Antibody Fv variants against a BrnT family toxin

The target is a bacterial BrnT family toxin: MRVAIIWDPAKNDANVRKHGVSFEEAQALFASGEDYLELFDDAHSDTEDRFIAIGPIARGLVLVVWTEWEDEVVRIISARWATPFERTLYINHPEGKP

The starting Fv is: VH: EVQLVQSGAEVKKPGASVKVSCKASGYSITDYWNHWVRQAPGQGLEWIGYIWPRYGITTYRRKFQGRVTMTADTSTSTVYMELSSLRSEDTAVYYCARSYYYRGTIIMDYWGQGTLVTVSS VL: DVQVTQSPSSLSASVGDRVTITCRSSQSSDFFPPFDRLSWYLHKPGKAPQLLIYEASTRASGVPDRFSGSGSGTDFTLTISSLQPEDFATYYCQQQHFTRLTFGQGTKVEIK

In silico complex, binder last:
Amino acid sequence: MRVAIIWDPAKNDANVRKHGVSFEEAQALFASGEDYLELFDDAHSDTEDRFIAIGPIARGLVLVVWTEWEDEVVRIISARWATPFERTLYINHPEGKP
Amino acid sequence: EVQLVQSGAEVKKPGASVKVSCKASGYSITDYWNHWVRQAPGQGLEWIGYIWPRYGITTYRRKFQGRVTMTADTSTSTVYMELSSLRSEDTAVYYCARSYYYRGTIIMDYWGQGTLVTVSS
Amino acid sequence: DVQVTQSPSSLSASVGDRVTITCRSSQSSDFFPPFDRLSWYLHKPGKAPQLLIYEASTRASGVPDRFSGSGSGTDFTLTISSLQPEDFATYYCQQQHFTRLTFGQGTKVEIK
């Protein structure tokens, strides 16, 4: 475990109002031990790389948007419940065993 | 038996496009990601990007953004990479490879034989 | 972009020698869960690359015991404990940063 998770508290407050998910709750995705789907957000990575994680937390399937902040620090940008289509992405991602 | 068989060598002029095919057998291409990797003469391996054929989702290395397009045809079990606005430095052997995830790690377990693309005037 | 540098660029060795190749990346790849997502490949001219090691130290299926990987964070090592005739090839480390992959420039292992 060498990655710290941070966020802007004002963005967290806005995210709770908008989506009903706090960043405190969403970060559990990364600590859960459950697999999650990682994708690169090409559409929103013009000035900084943005990444998407889709996976389970206690209350359901969440989509977390985040960026890498200096020295491998993760900054959560937004979090929301996965849409039905995003749920199918998670269910069908190519998980295997070596 | 899992196999990836690529299309034959191509010779192109600068400014043209090339489309390389990669036909899969022994598995469903919708169940894996497909990567493209190239090696220019005297150079190392260079990752270009991948496609997730089930959804047409792609990620390209920034260097290739705007010049590369990856597609899949599930009915023929074939994935494609098209590279446009070719330059002499695009001369390389192009490989396709399938991958799956294992705890977030991308495992490229089977590779095609490679396709030589030569760009010359 | 992640930069990945191997050392040395080439080496000469004899059958039976112990060979060590190093790989350094500009960023760690050990996100959640905290695995070092660094792989090693063997590549011979006219052949497809072959996966040797993934997650820094785990041998791929069918890879002989003489191949081992070690390291963490940004610094990694591939060791061939007793070089065999079939091991003369170019070796690449490959770092994974989320779904994007970066290869090192390669290390050519030549017969002395």
């Amino acid at each position: 475990m060498r990655v710290a998770i941070i966020w802007d508290p004002a963005k967290n407050d806005a995210n709770v109002r908008k989506h009903g998910v706090s960043f405190e709750e969403a970060q559990a995705l990364f600590a859960s031990g459950e697999d999650y789907l990682e994708l690169f957000d090409d559409a929103h990575s013009d000035t900084e790389d943005r990444f998407i994680a889709i996976g389970p937390i206690a209350r359901g399937l969440v989509l977390v948007v985040w960026t890498e902040w200096e020295d491998e620090v993760v900054r959560i940008i937004s979090a929301r419940w996965a849409t039905p289509f995003e749920r199918t992405l998670y269910i069908n991602h190519p998980e295997g065993k070596p | 038996e899992v196999q990836l068989v690529q299309s034959g060598a191509e010779v192109k002029k600068p400014g043209a496009s090339v489309k390389v095919s990669c036909k899969a057998s022994g598995y469903s291409i919708t169940d894996y990601w497909n990567h493209w990797v190239r090696q220019a003469p005297g150079q190392g391996l260079e990752w270009i990007g991948y496609i997730w054929p089930r959804y047409g989702i792609t990620t390209y290395r920034r260097k290739f953004q705007g010049r590369v397009t990856m597609t899949a045809d599930t009915s023929t079990s074939t994935v494609y990479m098209e590279l446009s606005s070719l330059r002499s430095e695009d001369t390389a052997v192009y490989y396709c490879a399938r991958s799956y995830y294992y705890r977030g790690t991308i495992i490229m377990d089977y590779w095609g034989q490679g396709t030589l693309v030569t760009v010359s005037s | 972009d992640v930069q990945v540098t191997q050392s040395p660029s080439s080496l000469s060795a004899s059958v039976g020698d112990r060979v060590t190749i190093t790989c350094r990346s500009s960023q760690s790849s050990d996100f959640f869960p905290p695995f070092d997502r660094l792989s090693w490949y063997l590549h011979k001219p006219g052949k497809a690359p072959q996966l040797l090691i993934y997650e820094a130290s785990t041998r791929a299926s069918g890879v002989p015991d003489r191949f081992s990987g070690s390291g963490s964070g940004t610094d990694f090592t591939l060791t061939i404990s007793s070089l065999q005739p079939e091991d003369f090839a170019t070796y690449y480390c490959q770092q994974q940063h989320f779904t994007r992959l970066t290869f090192g420039q390669g290390t050519k292992v030549e017969i002395k």

All structures here are computer models, and effects on binding are predicted from them rather than measured.

Round 1 tests VL R37N (numbering is sequential along each chain). Predicted affinity decreases sharply. The arginine has no consistent target contact in the starting model, and the asparagine variant cannot be placed reliably, so contacts do not explain the loss. The positive charge may matter near acidic target residues, or the side chain may support CDR-L1.

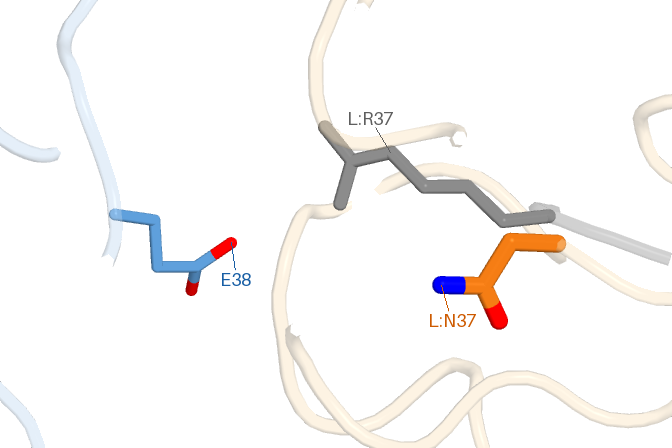
VL R37N near target E38, with the old side chain in gray, the new one in orange and the target in blue. These views use one predicted model apiece and draw its polar contacts as dashes; the discussion ignores those that don't recur across predictions.

In round 2, VH W52R ranks lower than the parent sequence. This CDR-H2 tryptophan rests against target L37, L89, H93 and P94. The arginine variant has no dependable pose, but a flexible, charged side chain is probably a poor substitute for a broad ring on this largely nonpolar patch.

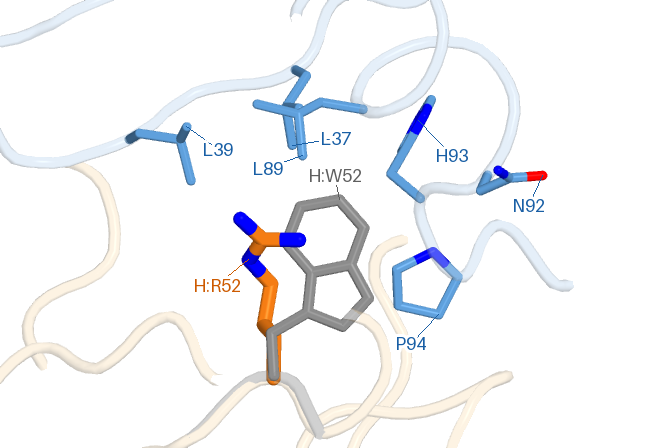
VH W52R overlaid on the parent pose, with target L37, L39, L89, N92, H93 and P94.

Round 3 combines VH W52K + VH Y102W, and the model finds the variant much less likely to bind. In the parent sequence, Y102 of CDR-H3 lies against target K97 and P98. The variant's placement is uncertain. Putting another charge at VH 52 is a plausible cause, though the two effects cannot be separated.

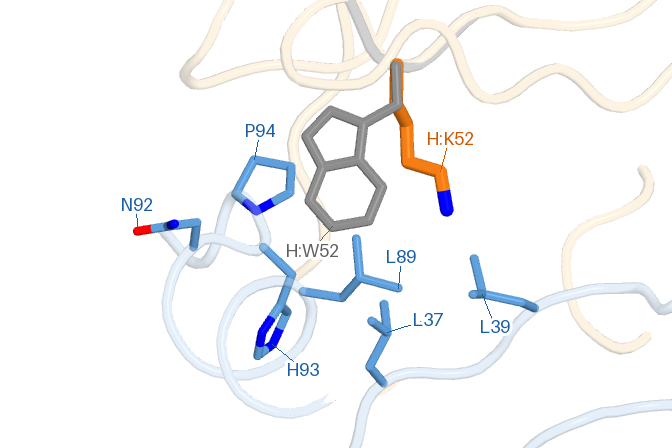
VH W52K overlaid on the parent pose, with target L37, L39, L89, N92, H93 and P94.

Round 4, VH Y55M, is predicted to be strongly deleterious. The CDR-H2 tyrosine contacts helical target residues F85, L89 and N92, and hydrogen bonds to N92 and the T88 backbone. No trustworthy pose emerges with methionine, which presumably cannot replace the combination of a flat ring and a hydroxyl.

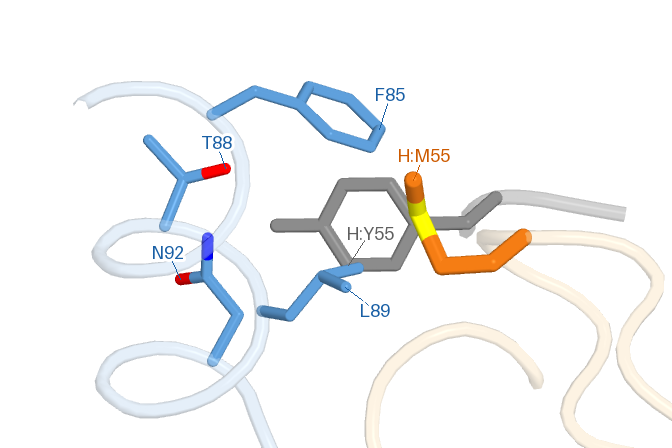
VH Y55M beside target F85, T88, L89 and N92.

With VH G104V in round 5, predicted affinity increases substantially. The CDR-H3 glycine only grazes target D35, whereas valine sits against target Y36. Other contacts appear too: VH W52 with target N92, VH Y100 with target E95, and VH Y101 with target L37. A compact branched side chain may add nonpolar contact while steadying the loop. This variant becomes the parent sequence.

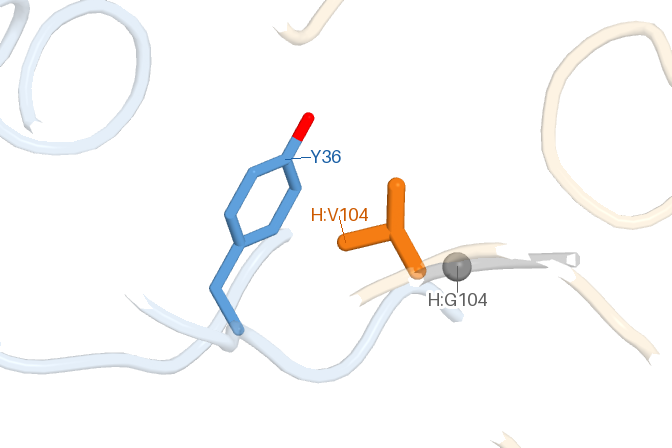
VH G104V with target Y36.

Round 6 introduces VL D30G, and predicted binding is stronger. The CDR-L1 aspartate contacts target M1, while glycine just brushes target V3 and E72. VL S28 gains a hydrogen bond to target E72, although VL F32 loses target V74. The aspartate lies near E72 in the starting model, so relief of charge repulsion is one possible reason, and a freer backbone is another. The mutation is kept.

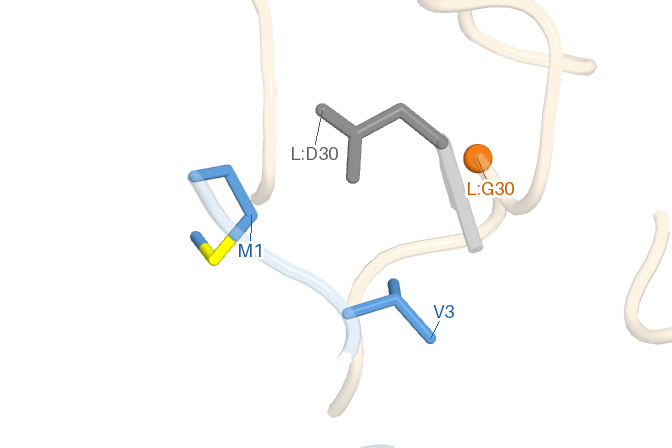
VL D30G with target M1 and V3.

Round 7 pairs VH R54S + VL H97Y, which ranks lower. In CDR-H2, serine gives up the arginine's contact with target N92. In CDR-L3, tyrosine preserves the histidine's hydrogen bond to target E68 and adds packing against target F51. Elsewhere, VH W52 loses target N92, VH Y55 its hydrogen bond to target T88, and VH Y100 its contact with target P94. The losses cluster on VH, but neither mutation is tested alone.

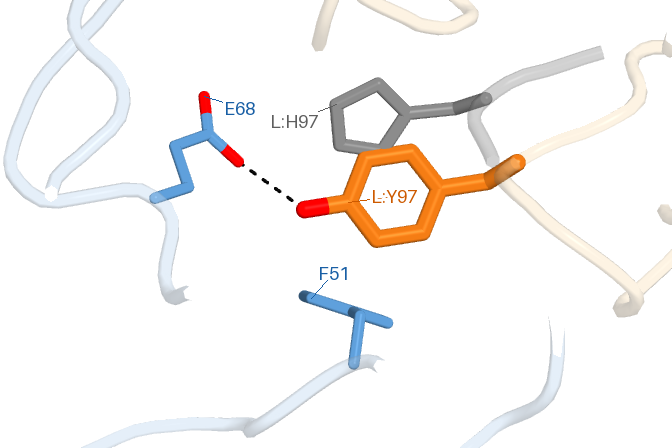
VL H97Y with target F51 and E68.

In round 8, VH Y100H + VL H97R is predicted to be beneficial. At VL 97, arginine replaces a hydrogen bond to target E68 with salt bridges to E68 and E72, a natural match for this acidic patch. At VH 100, tyrosine spans target P94 through P98, while the smaller histidine contacts G96 and P98 and hydrogen bonds to the G96 backbone. Among other shifts, VL F98 gains target V74 and VH Y101 loses its backbone hydrogen bond with target G96. Charge pairing may contribute, but the credit belongs to the pair, and both mutations enter the parent sequence.

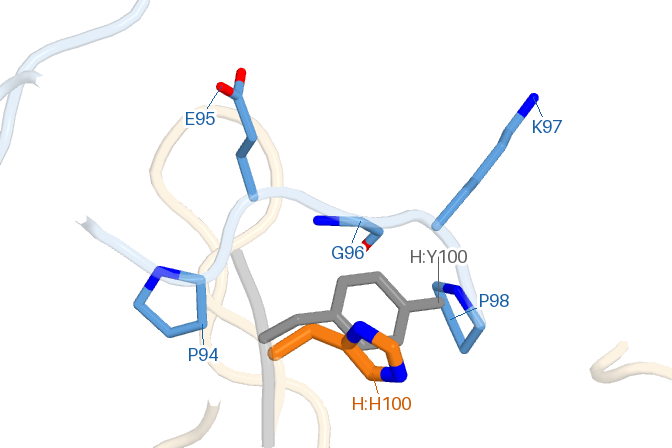
VH Y100H along target P94, E95, G96, K97 and P98.

Round 9 tests VH W52N + VL F31L. Predicted binding is far weaker. In the parent sequence, W52 covers target L37, L39, L89, N92 and H93, and F31 of CDR-L1 nestles among target V3, I5, F30, W66 and V74. The variant has no reliable pose. Shrinking both aromatic side chains probably strips hydrophobic packing from separate patches, with each one's share unknown.

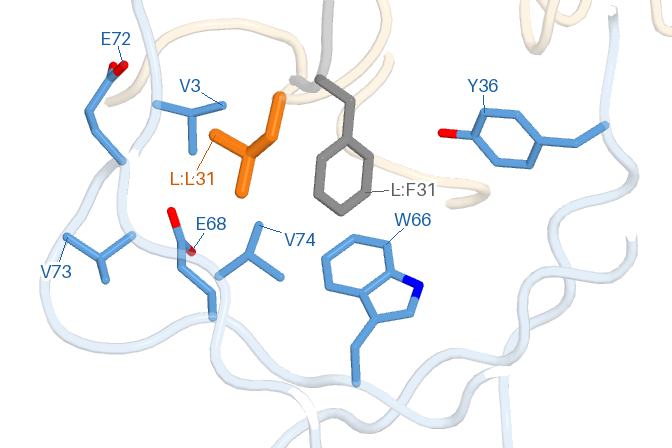
VL F31L with target V3, Y36, W66, E68, E72, V73 and V74.

For VH Y55S in round 10, predicted affinity decreases steeply. Serine still touches target L89 but loses F85 and N92, including the hydrogen bond. Nearby VH I57 trades target L89 for L39. Taken with the methionine result, this suggests that neither a small hydroxyl group nor a flexible nonpolar chain can stand in for tyrosine along this helix.

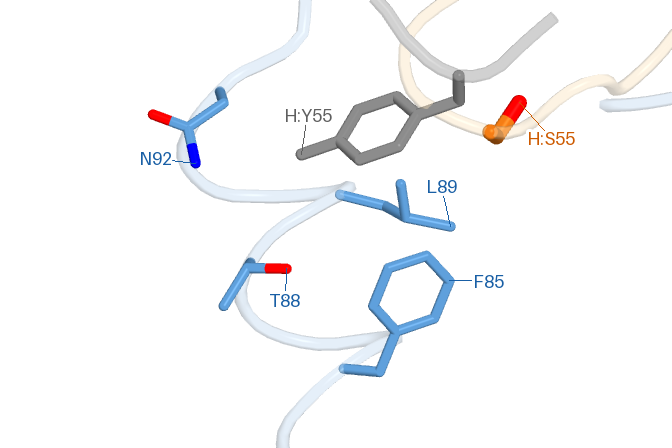
VH Y55S beside target F85, T88, L89 and N92.

Round 11, VH V104W, ranks far lower. Tryptophan retains the valine's contact with target Y36 and extends over target G33, E34 and D35. Meanwhile VH Y101 loses target Y36, VH R103 loses target D35, and VH Y55 stops packing against target N92. The bulky ring seems to reach a polar stretch at its neighbours' expense, which would explain why valine outranks both it and glycine.

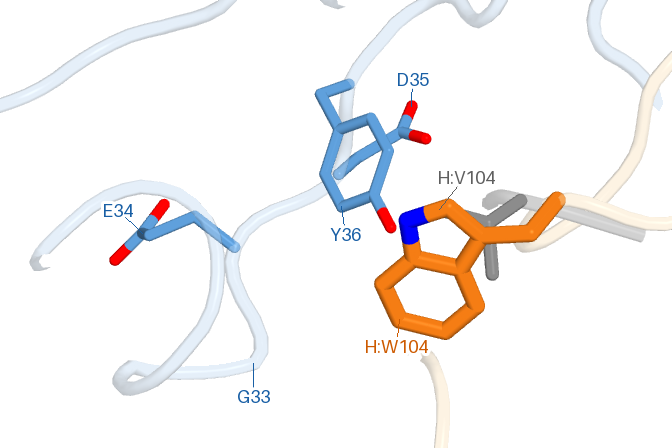
VH V104W with target G33, E34, D35 and Y36.

Round 12 makes VH R54S + VH R103E, and the variant is much less likely to bind, by the model. Serine loses target N92 and only skims F85 and L89. In CDR-H3, the arginine's contact with target D35 gives way to a glutamate salt bridge with target K97. The pose moves, with VH W33 losing target L37 and P94, and VH W52 also losing L37. The new salt bridge apparently cannot offset the lost packing, though neither mutation can be blamed alone.

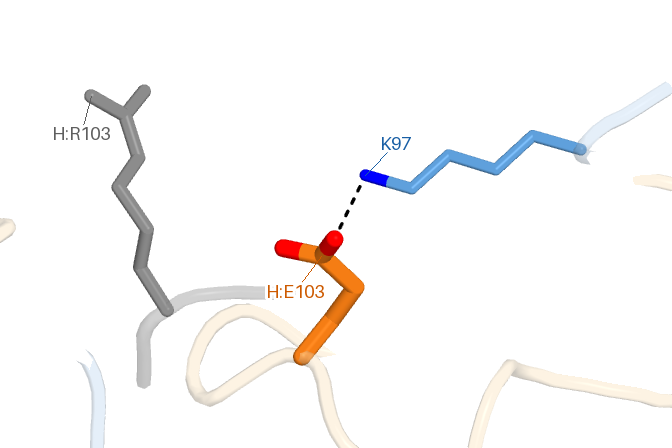
VH R103E with target K97, the parent Fv overlaid on the variant's pose.

In round 13, VL F32L is predicted to be neutral. The CDR-L1 phenylalanine lies against target F30 and A31, whereas leucine meets target R2. Exchanging partners at no clear cost suggests that this ring is not a main anchor. The parent sequence keeps phenylalanine.

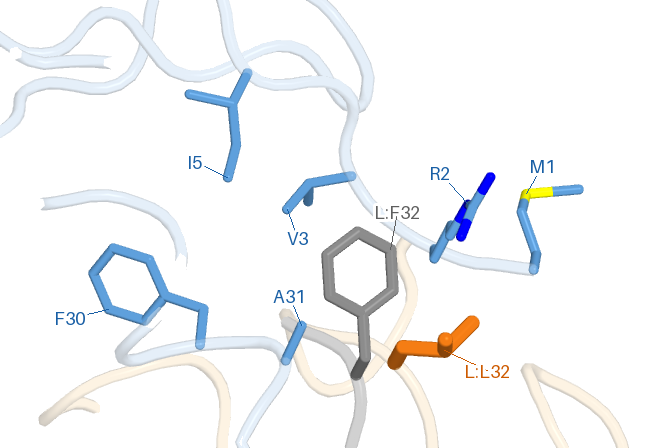
VL F32L with target M1, R2, V3, I5, F30 and A31.

Round 14 tries VL Y54W, leaving predicted affinity essentially unchanged. Either ring at this framework position contacts target P98, so the proline appears to accept both aromatic faces about equally. The mutation is not carried forward.

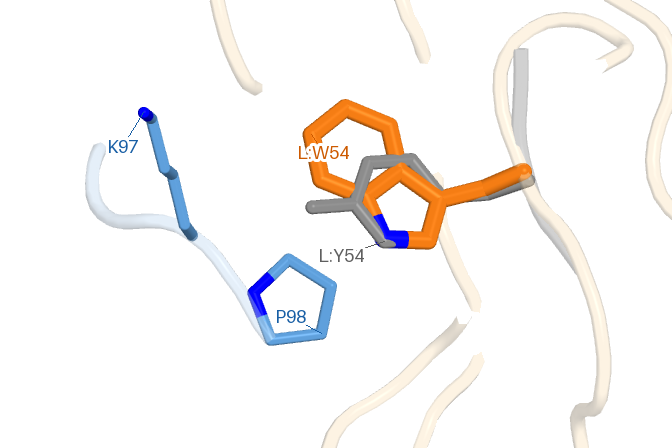
VL Y54W with target K97 and P98.

With VL F98E in round 15, predicted binding is weaker. The CDR-L3 phenylalanine contacts target strand residues F51, W66, E68 and V74. Glutamate still reaches F51 and W66, but loses V74 and brings a negative charge close to E68. Repulsion and poorer nonpolar packing are the likely costs.

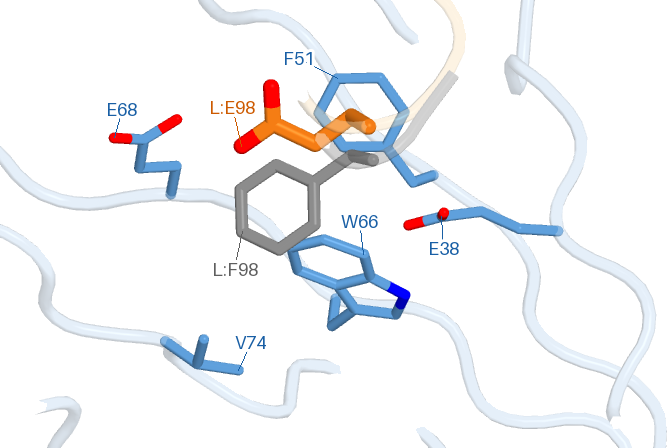
VL F98E with target E38, F51, W66, E68 and V74.

The best design in the series carries VH Y100H + VH G104V + VL D30G + VL H97R. It ranks far higher than the start, and its interface is modelled with confidence. Its sequence is: VH: EVQLVQSGAEVKKPGASVKVSCKASGYSITDYWNHWVRQAPGQGLEWIGYIWPRYGITTYRRKFQGRVTMTADTSTSTVYMELSSLRSEDTAVYYCARSHYYRVTIIMDYWGQGTLVTVSS VL: DVQVTQSPSSLSASVGDRVTITCRSSQSSGFFPPFDRLSWYLHKPGKAPQLLIYEASTRASGVPDRFSGSGSGTDFTLTISSLQPEDFATYYCQQQRFTRLTFGQGTKVEIK

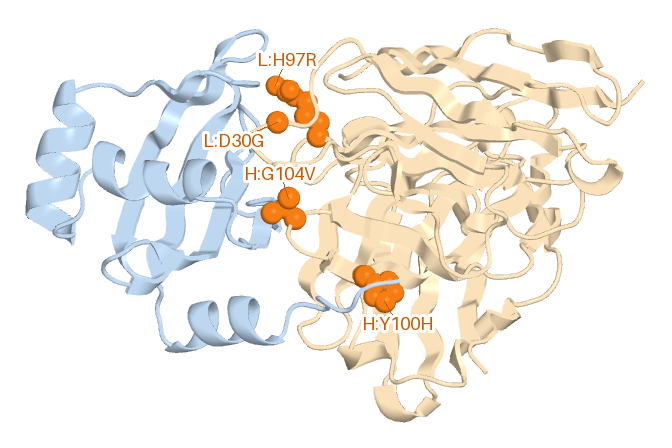
The final complex, with the target in pale blue, the Fv in pale orange and side chains that differ from the start as orange spheres.

Against this target, the predictions favor aromatic side chains on the nonpolar patches: tryptophan at VH 52 over target L37, L39 and L89, tyrosine at VH 55 along the helix bearing target F85 and N92, and phenylalanine at VL 98 against target F51 and W66. VL F31 looks like another anchor, although it is changed only in a pair. VH Y101, never varied, hydrogen bonds to the target backbone at Y36, E38 and P94. At VH 104, a compact hydrophobic side chain suits target Y36.

Around these anchors, the models favor positive charge facing acidic residues. In the final complex, VL R97 pairs with target E68 and E72, and VH R62 and VL R100 with target D49. VL R37 pairs with target E38, which may account for the predicted cost of replacing it. Glycine outranks aspartate at VL 30, while VL 32 and VL 54 tolerate the conservative mutations tried.

The predictions argue against acidic side chains near target E68 and E72, positive charge at VH 52, loss of the tyrosine at VH 55 and excess bulk at VH 104. An added local contact can come with weaker predicted binding when packing elsewhere is lost.